# Designing a minibinder against a Polaromonas acetyltransferase

The starting design is a helical minibinder of 70 residues. Its target is an acetyltransferase (a ribosomal protein N-acetylase) from an unclassified Polaromonas, and the sequence used may be a single domain of that protein. All structures and outcomes here are computed, not measured: each effect on binding is a prediction drawn from a modelled interface.

Target sequence: MDSRSAPSPSFLPPSLRAPEAADYLALGGWVRDADTCLRWAGPKLKYPFKPARLSRLLAEPGANSFVMSRGPAAPALGFGQFWVRDPGVAHLARIILAPTARGQGLGTTLCELLMAEATHAVGASAFTLRVYRDNDPALAIYERLGFAVVPDLSDARVFAMRKQA

Starting design: SEEDEEIFAKINHLAQKYGVVNDPDGLRKIVVSVGFSEELFDKGWKKYAKNPNEVDLDKLIEYLLKERKQ

Structure prediction before any mutation:
């Protein structure tokens, strides 16, 4: 309590942990406008939102929420969710990096960690996600990871994508 | 304040984590665990419960934070 100095940086490899209340407050600060909010979380999350409510606003039945960080006490570098829609298939959603973590390959790392967690925790052998057609950086990541567009499930604004493990 | 935001976020998070967003007994335990009295919780519940099993949680938390400062 006697100091508010920044914690020493952790040099641990990125890993997933359960979100805490402080992580949701930080996550609220990563979303600075309505368009970013829509593209990240979909139309059901209204912008502006109160960051202190975000844990409840992002709660969906069956969703598994994770923070990526460099250690159990380290600040969040990213956030993401998955849930099982069909046996063996995990849907990835609401993937976002802290602004300071962008441009470092950590988007790929976060997606890999989420898939590994879904494989380990629920036996997923296939993965799905949705991404805006004009989100070239995310699309490049997902294509490199082996996701392919599913045209029949895509719409005018969004690619539905699938990867078979 | 930042402290108020942290307390607000903590109550919301714990209520969601334990599935007690509209459960007065569960919420009472959470609210006490972060430092509020049962008496203050009961006053807030009486003011902001829509029925015995539903509450405007945001307004309840705002009430608790306001009254704590007095």

The binder rests mainly on its helix 1. Along that helix, F8 lies against the target's A52 and R53, A9 against its L25 and A52, and Q16 against its A59. Binder N12 hydrogen-bonds to target R56, while binder H13 touches target E20 and A21 and makes a backbone hydrogen bond with target S55. From helix 4, L57 leans on target R56, and D58 forms salt bridges with target R53 and R56.

Each round applies one or more mutations to the incumbent, the best design so far. Mutations always refer to the binder, and target residues are labelled as such.

## Helix 2 and the contact face of helix 1

Round 1 makes V32L in helix 2, where the valine has no lasting contact with the target. Judged against the incumbent, the variant's predicted hold is neither firmer nor looser. The leucine makes no lasting contact either, which probably explains why this conservative swap matters so little. The starting design stays.

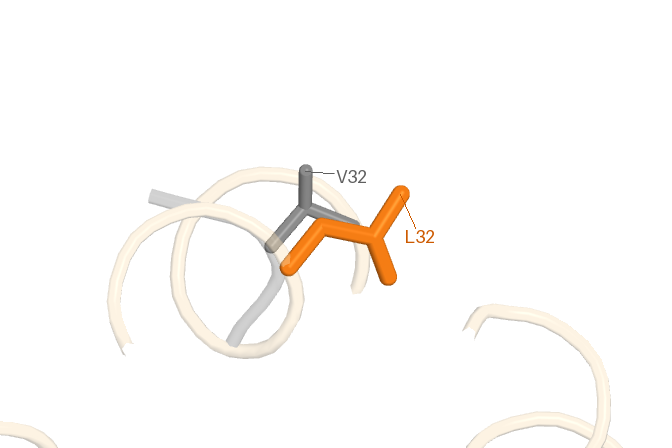
V32L, with no target residue near enough to draw; close-ups show the old side chain in gray, the new one in orange and target residues in blue. Here and below, any dashes link polar atoms that lie close in one sampled model; some don't hold up in repeat predictions, and the text doesn't count them.

Round 2 tests N12D, at the helix 1 asparagine that touches and hydrogen-bonds to target R56. The mutation is predicted to enhance affinity. The aspartate forms a salt bridge with target R56, hydrogen-bonds to that residue's backbone and also touches target R53, while binder H13 settles against target S55 with a hydrogen bond. A negative charge beside these arginines is the likely benefit, and N12D is carried forward.

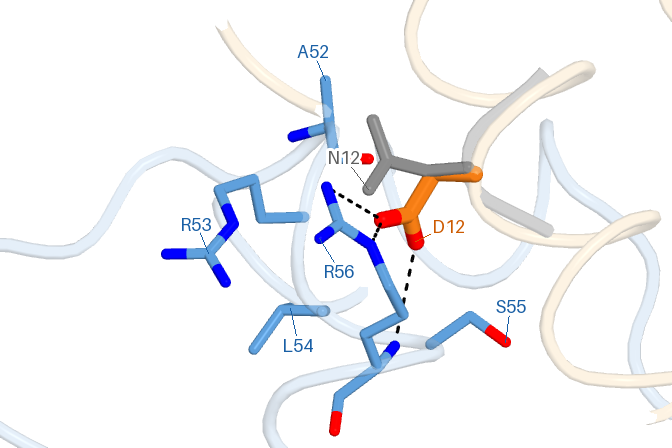
N12D beside target A52, R53, S55 and R56.

In round 3, E5W replaces a helix 1 glutamate that forms a salt bridge with target K50. The binder bearing it is predicted to engage the target far less tightly than the incumbent does. No reliable bound arrangement emerges, so the new contacts are unknown. Losing the charge pair and adding a bulky ring could both contribute.

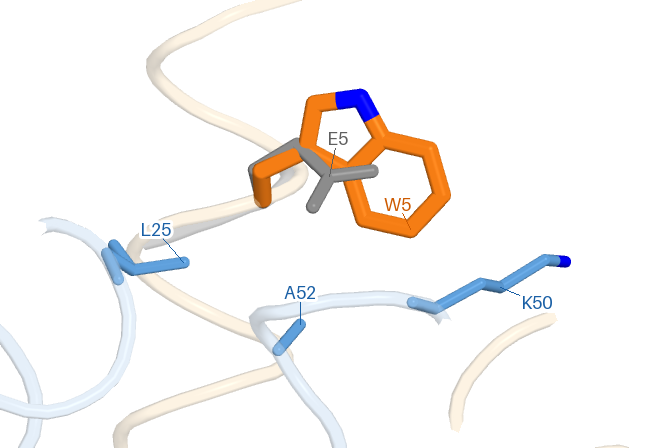
E5W with target L25, K50 and A52.

Round 4 combines F8Y+D12N. In the incumbent, F8 lies against target K50, A52 and R53, and D12 holds the salt bridge to target R56. Following these mutations, the modelled complex is less stable. Y8 keeps the same neighbours, and N12 hydrogen-bonds to target A52, S55 and R56, but the salt bridge is gone. Binder H13 is left with only a backbone hydrogen bond at target S55, and binder Q16 loses target R56. Undoing round 2 plausibly accounts for the loss, although the tyrosine's share cannot be separated.

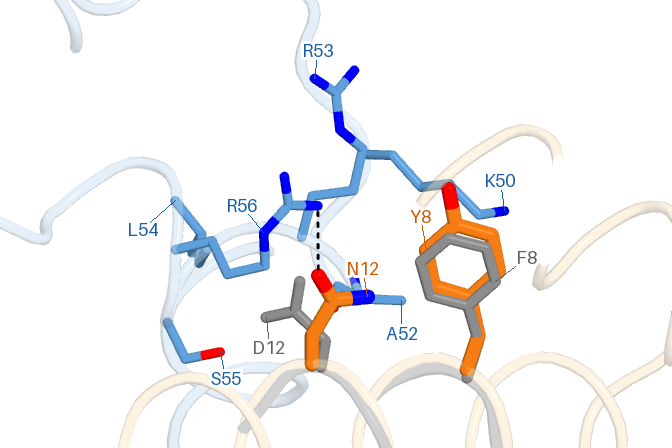
F8Y+D12N with target K50, A52, R53, S55 and R56.

Round 5 introduces A9L, where the alanine's methyl group sits against target L25 and A52. The predicted interaction suffers badly, and the variant has no dependable placement on the target. Leucine suits these nonpolar neighbours chemically, so the trouble is probably its size.

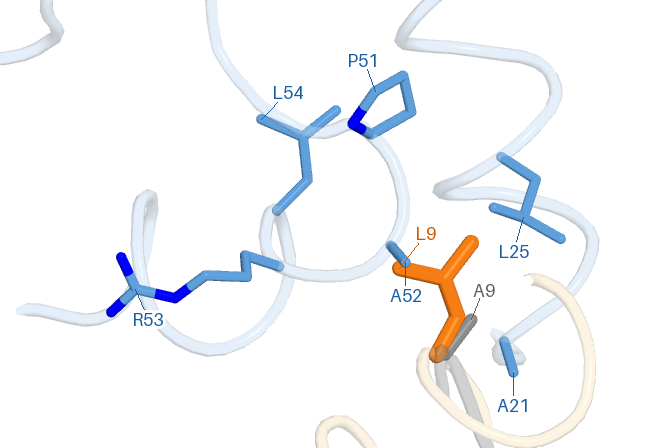
A9L laid onto the earlier design's pose, among target A21, L25, P51 and A52.

## Around target R56 and A59

Round 6 makes L57N in helix 4, where the leucine rests on target R56. The variant's computed binding is weaker than the incumbent's. The asparagine only grazes that arginine, binder V21 loses its contact with it, and binder D12 no longer touches target R53. Arginine has a nonpolar stem beneath its charged tip, and a polar amide probably covers that stem less well than leucine.

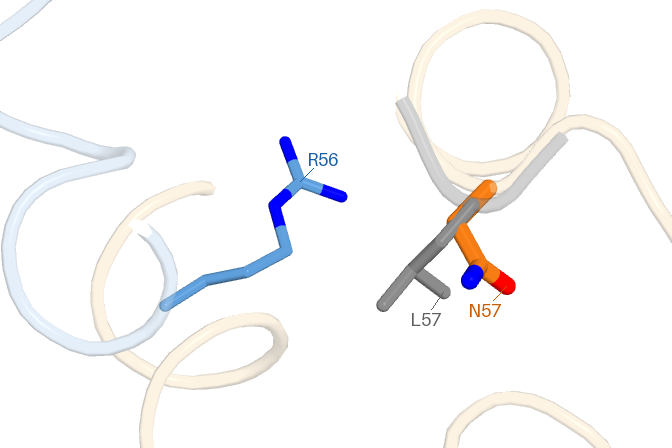
L57N next to target R56.

Round 7 tries Q16L, at a helix 1 glutamine lying against target S55, R56 and A59. Compared with the incumbent, the predicted hold is about the same. Leucine touches the same residues, suggesting that this contact does not depend on the glutamine's amide. The incumbent keeps Q16.

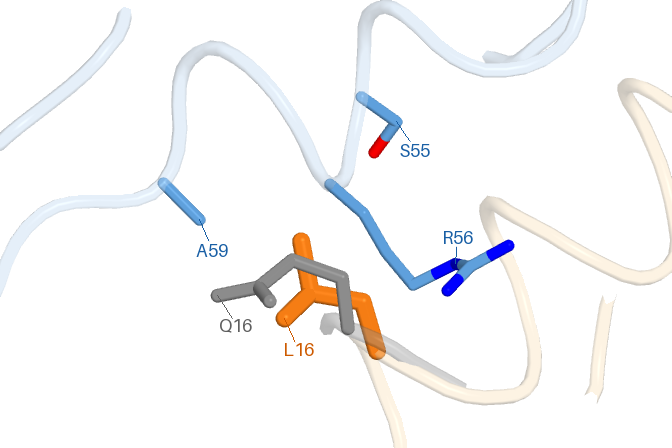
Q16L with target S55, R56 and A59.

## Helices 1 and 4 along target K50 to R56

Round 8 pairs F8I+Q16H, changing the ring that lies on target K50, A52 and R53 and the glutamine beside target S55, R56 and A59. The pair is predicted to reduce affinity sharply, and no trustworthy complex is obtained. A shorter, branched isoleucine may fail to cover the surface that the ring does, but the histidine could also be responsible.

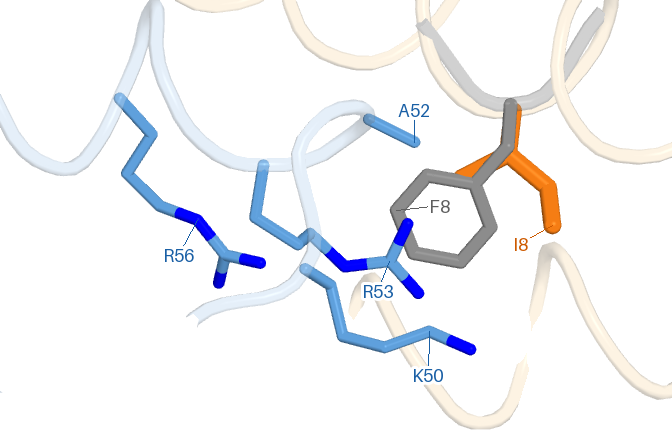
F8I with target K50, A52, R53 and R56.

In round 9, A9G removes the methyl group that meets target L25 and A52. This binder is expected to engage the target less tightly than the incumbent. Glycine loses target L25 and only brushes target A21 and A52. The methyl group seems to fill a small space, and glycine's flexibility may also make helix 1 less stable.

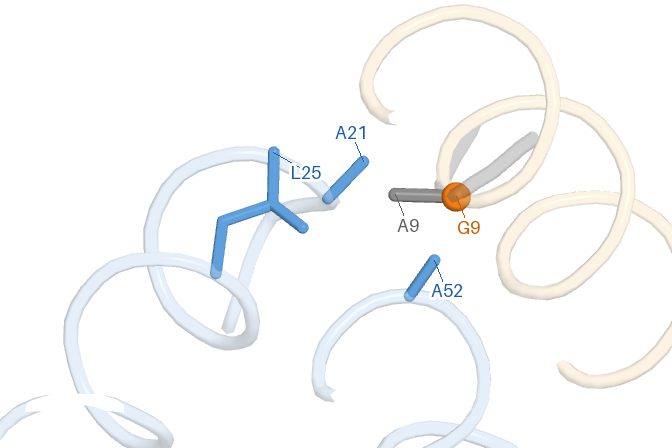
A9G with target A21, L25 and A52.

Round 10 tests F8I+D58Y. F8 touches target K50, A52 and R53, while D58 in helix 4 forms salt bridges with target R53 and R56. With both mutations, the complex is predicted to be much less stable, and its geometry is uncertain. Tyrosine cannot replace the aspartate's charge, which is a plausible cost. However, F8I also appears in round 8, and neither round isolates it.

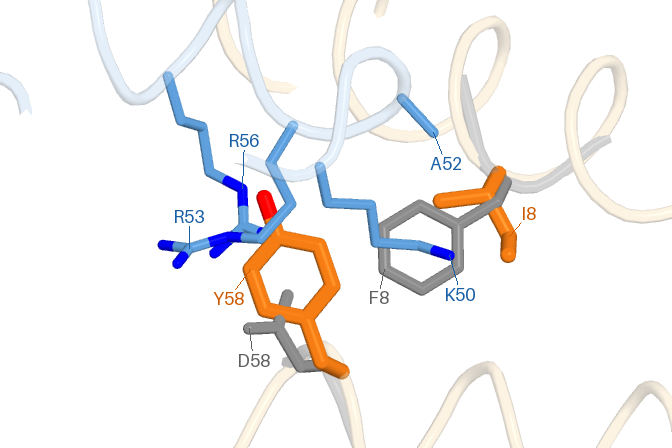
F8I+D58Y laid onto the earlier design's pose, with target K50, A52, R53 and R56.

Round 11 puts L57W at the leucine that leans on target R56. The modelled interaction suffers heavily, with no convincing docked position. Tryptophan is hydrophobic but may be too large for the space. Together with L57N, this suggests that the position needs moderate size as well as nonpolar character.

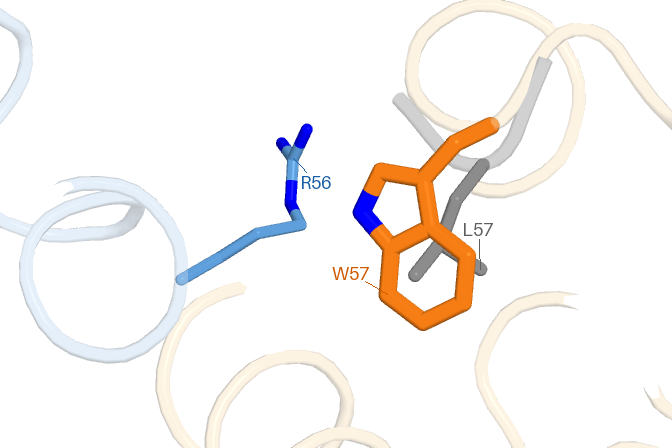
L57W next to target R56.

Round 12 makes F8Q, exchanging the ring against target K50, A52 and R53 for a neutral amide. Predicted binding is far weaker than the incumbent's, and the binder cannot be placed with confidence. Glutamine presumably gives up the ring's broad contact without supplying a strong attraction in return.

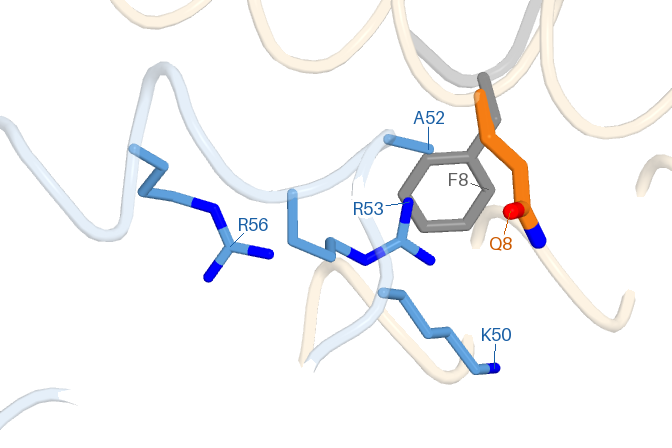
F8Q with target K50, A52, R53 and R56.

## The middle of helix 1

Round 13 introduces K10Y at a lysine that only skims target A21. Against the incumbent, the variant's predicted hold is far looser, and no reliable interface is found. So slight a contact does not explain so large a loss.

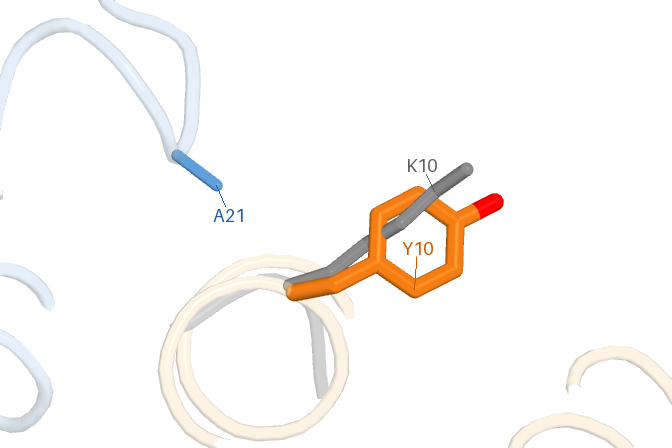
K10Y near target A21.

Round 14 tests F8E, again at the ring lying on target K50, A52 and R53. The mutation is predicted to enhance affinity greatly. The glutamate still touches target K50 and A52 and now forms salt bridges with target K50 and R53. Elsewhere, binder E62 gains a salt bridge to target R53, and binder D12 gains contact with target A52 and a hydrogen bond to the backbone of target S55. Glutamine is nearly the same shape and fares poorly, so charge is the likely cause. F8E joins N12D in the incumbent.

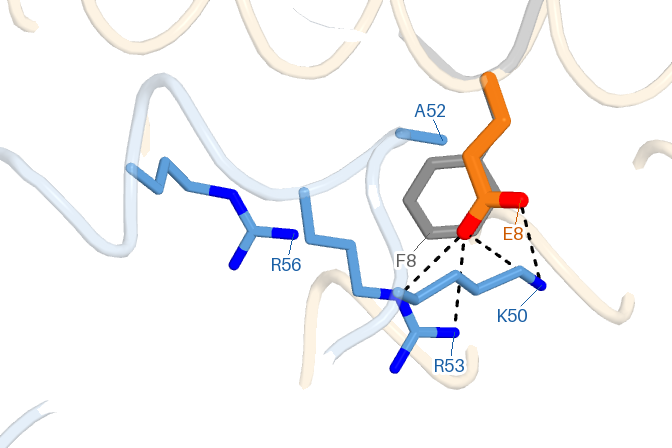
F8E with target K50, A52, R53 and R56.

In round 15, A9R replaces the alanine against target L25 and A52. The resulting binder is predicted to engage far less tightly than the incumbent and has no well-defined bound position. Arginine is probably too long for this space, and its positive charge may be unwelcome so near the target's basic residues.

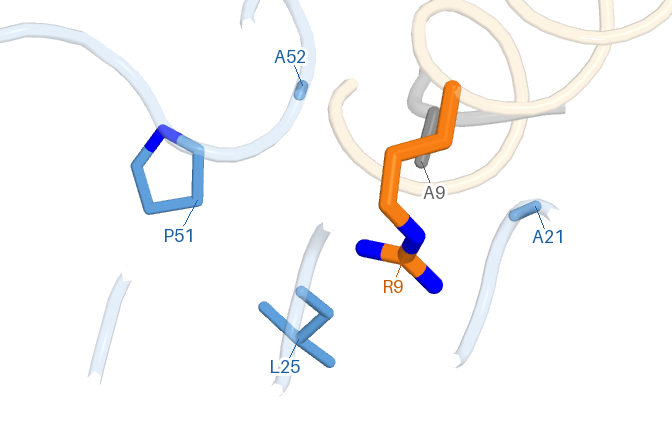
A9R with target A21, L25, P51 and A52.

Round 16 combines D12N+K43E. D12 touches target A52, R53 and R56, hydrogen-bonds to the backbone of target S55 and R56, and forms a salt bridge with the latter. K43, in helix 3, has no lasting target contact. Following the pair, the modelled complex is more stable.

N12 gives up the salt bridge but hydrogen-bonds to target R56 and the backbone of target A52, while E43 stays off the interface. Binder H13 loses contact with target Y24 and trades its contacts with target S55 for a backbone hydrogen bond. These changes do not explain the gain. E8 may make a charge at position 12 less necessary, and K43E may improve long-range attraction to the basic patch, but neither mutation is tested alone here. Both are carried forward.

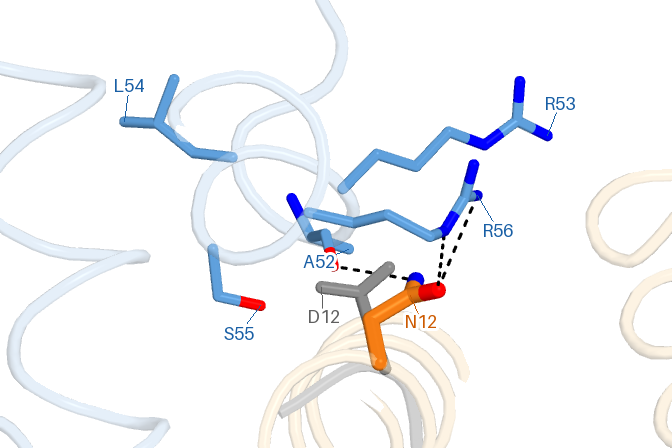
D12N beside target A52, R53, S55 and R56.

Round 17 makes A9Y at the alanine that meets target L25 and A52. The predicted interaction suffers severely, leaving no credible bound arrangement. As with leucine and arginine, the likeliest reason is that a large side chain keeps helix 1 from seating.

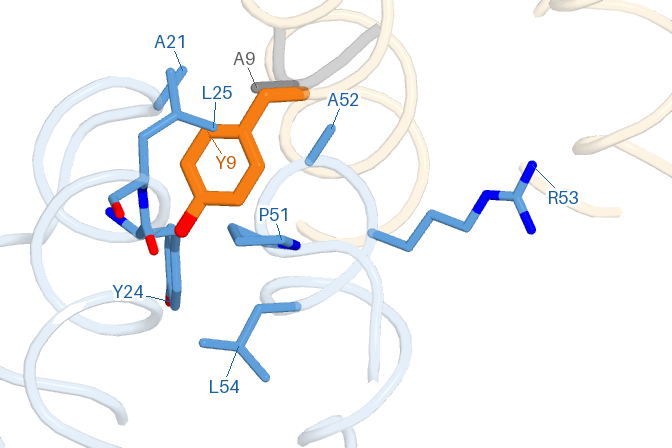
A9Y laid onto the earlier design's pose, among target A21, Y24, L25, P51 and A52.

## Outside the contact face

Round 18 tries Y48F+A49K, in helix 3 and the loop after it, where neither residue has a persistent target contact. Computed binding is on par with the incumbent's. The new residues also stay clear of the target, which fits the neutral result, and they are not kept.

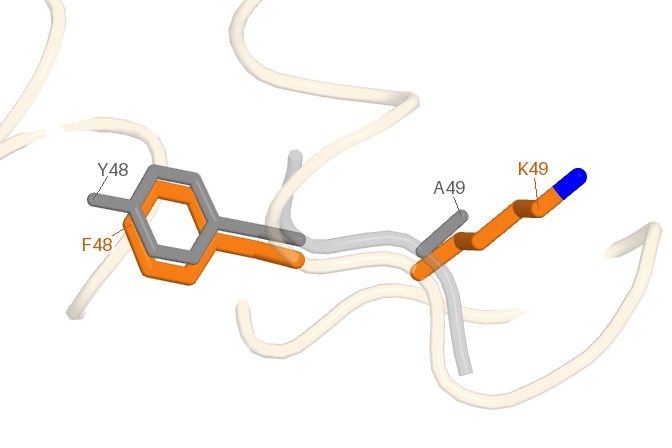
Y48F+A49K, with no target residue near enough to draw.

Round 19 makes P24K in helix 2, at a proline with no lasting target contact. Judged against the incumbent, the variant's predicted hold is firmer. The lysine has no steady partner on the target either, so contacts do not explain the result, though replacing proline might let the nearby backbone adjust. P24K is kept.

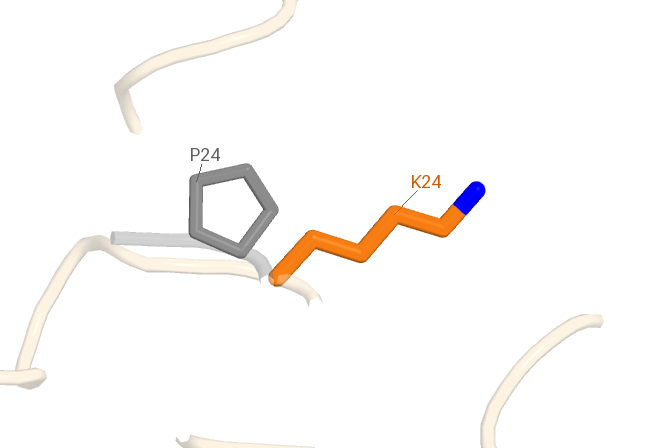
P24K, with no target residue near enough to draw.

## The whole interface

The best design overall is the round 19 variant, F8E+P24K+K43E relative to the start, with position 12 back to asparagine. It is predicted to bind far better than the starting design, and its interface is modelled with confidence.

Final design: SEEDEEIEAKINHLAQKYGVVNDKDGLRKIVVSVGFSEELFDEGWKKYAKNPNEVDLDKLIEYLLKERKQ

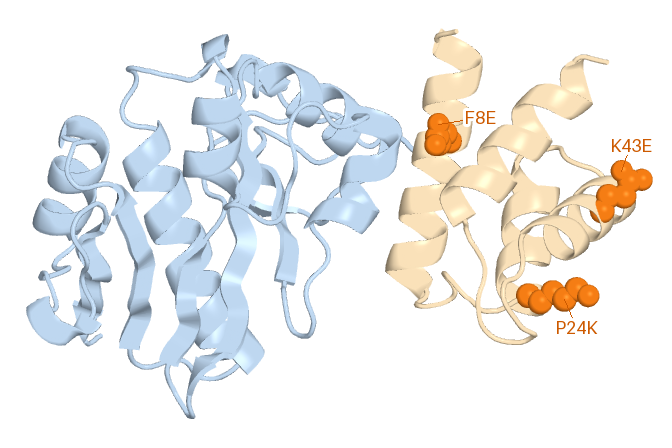
The final complex, with the target in pale blue, the binder in pale orange and the side chains that differ from the start as orange spheres.

The predictions favor a binder that meets the target's K50, R53 and R56 with acidic side chains from helices 1 and 4. Glutamate at binder position 8 is the clearest case, joined by salt bridges from binder D58 and E62. Position 12 suits a small polar residue that bonds to target R56: aspartate is preferred in the starting background, while the best design has asparagine. The nonpolar contacts appear to need a close fit, with alanine at position 9 against target L25 and A52 and leucine at position 57 along target R56. Position 16 accepts glutamine or leucine.

The predictions disfavor glycine or large residues at binder position 9, asparagine or tryptophan at 57, glutamine at 8, tryptophan at 5 and tyrosine at 10. F8I, Q16H and D58Y are suspect, though seen only in pairs. Away from the contact face, the mutations tried are tolerated, and lysine at position 24 is favored for reasons the contacts do not reveal.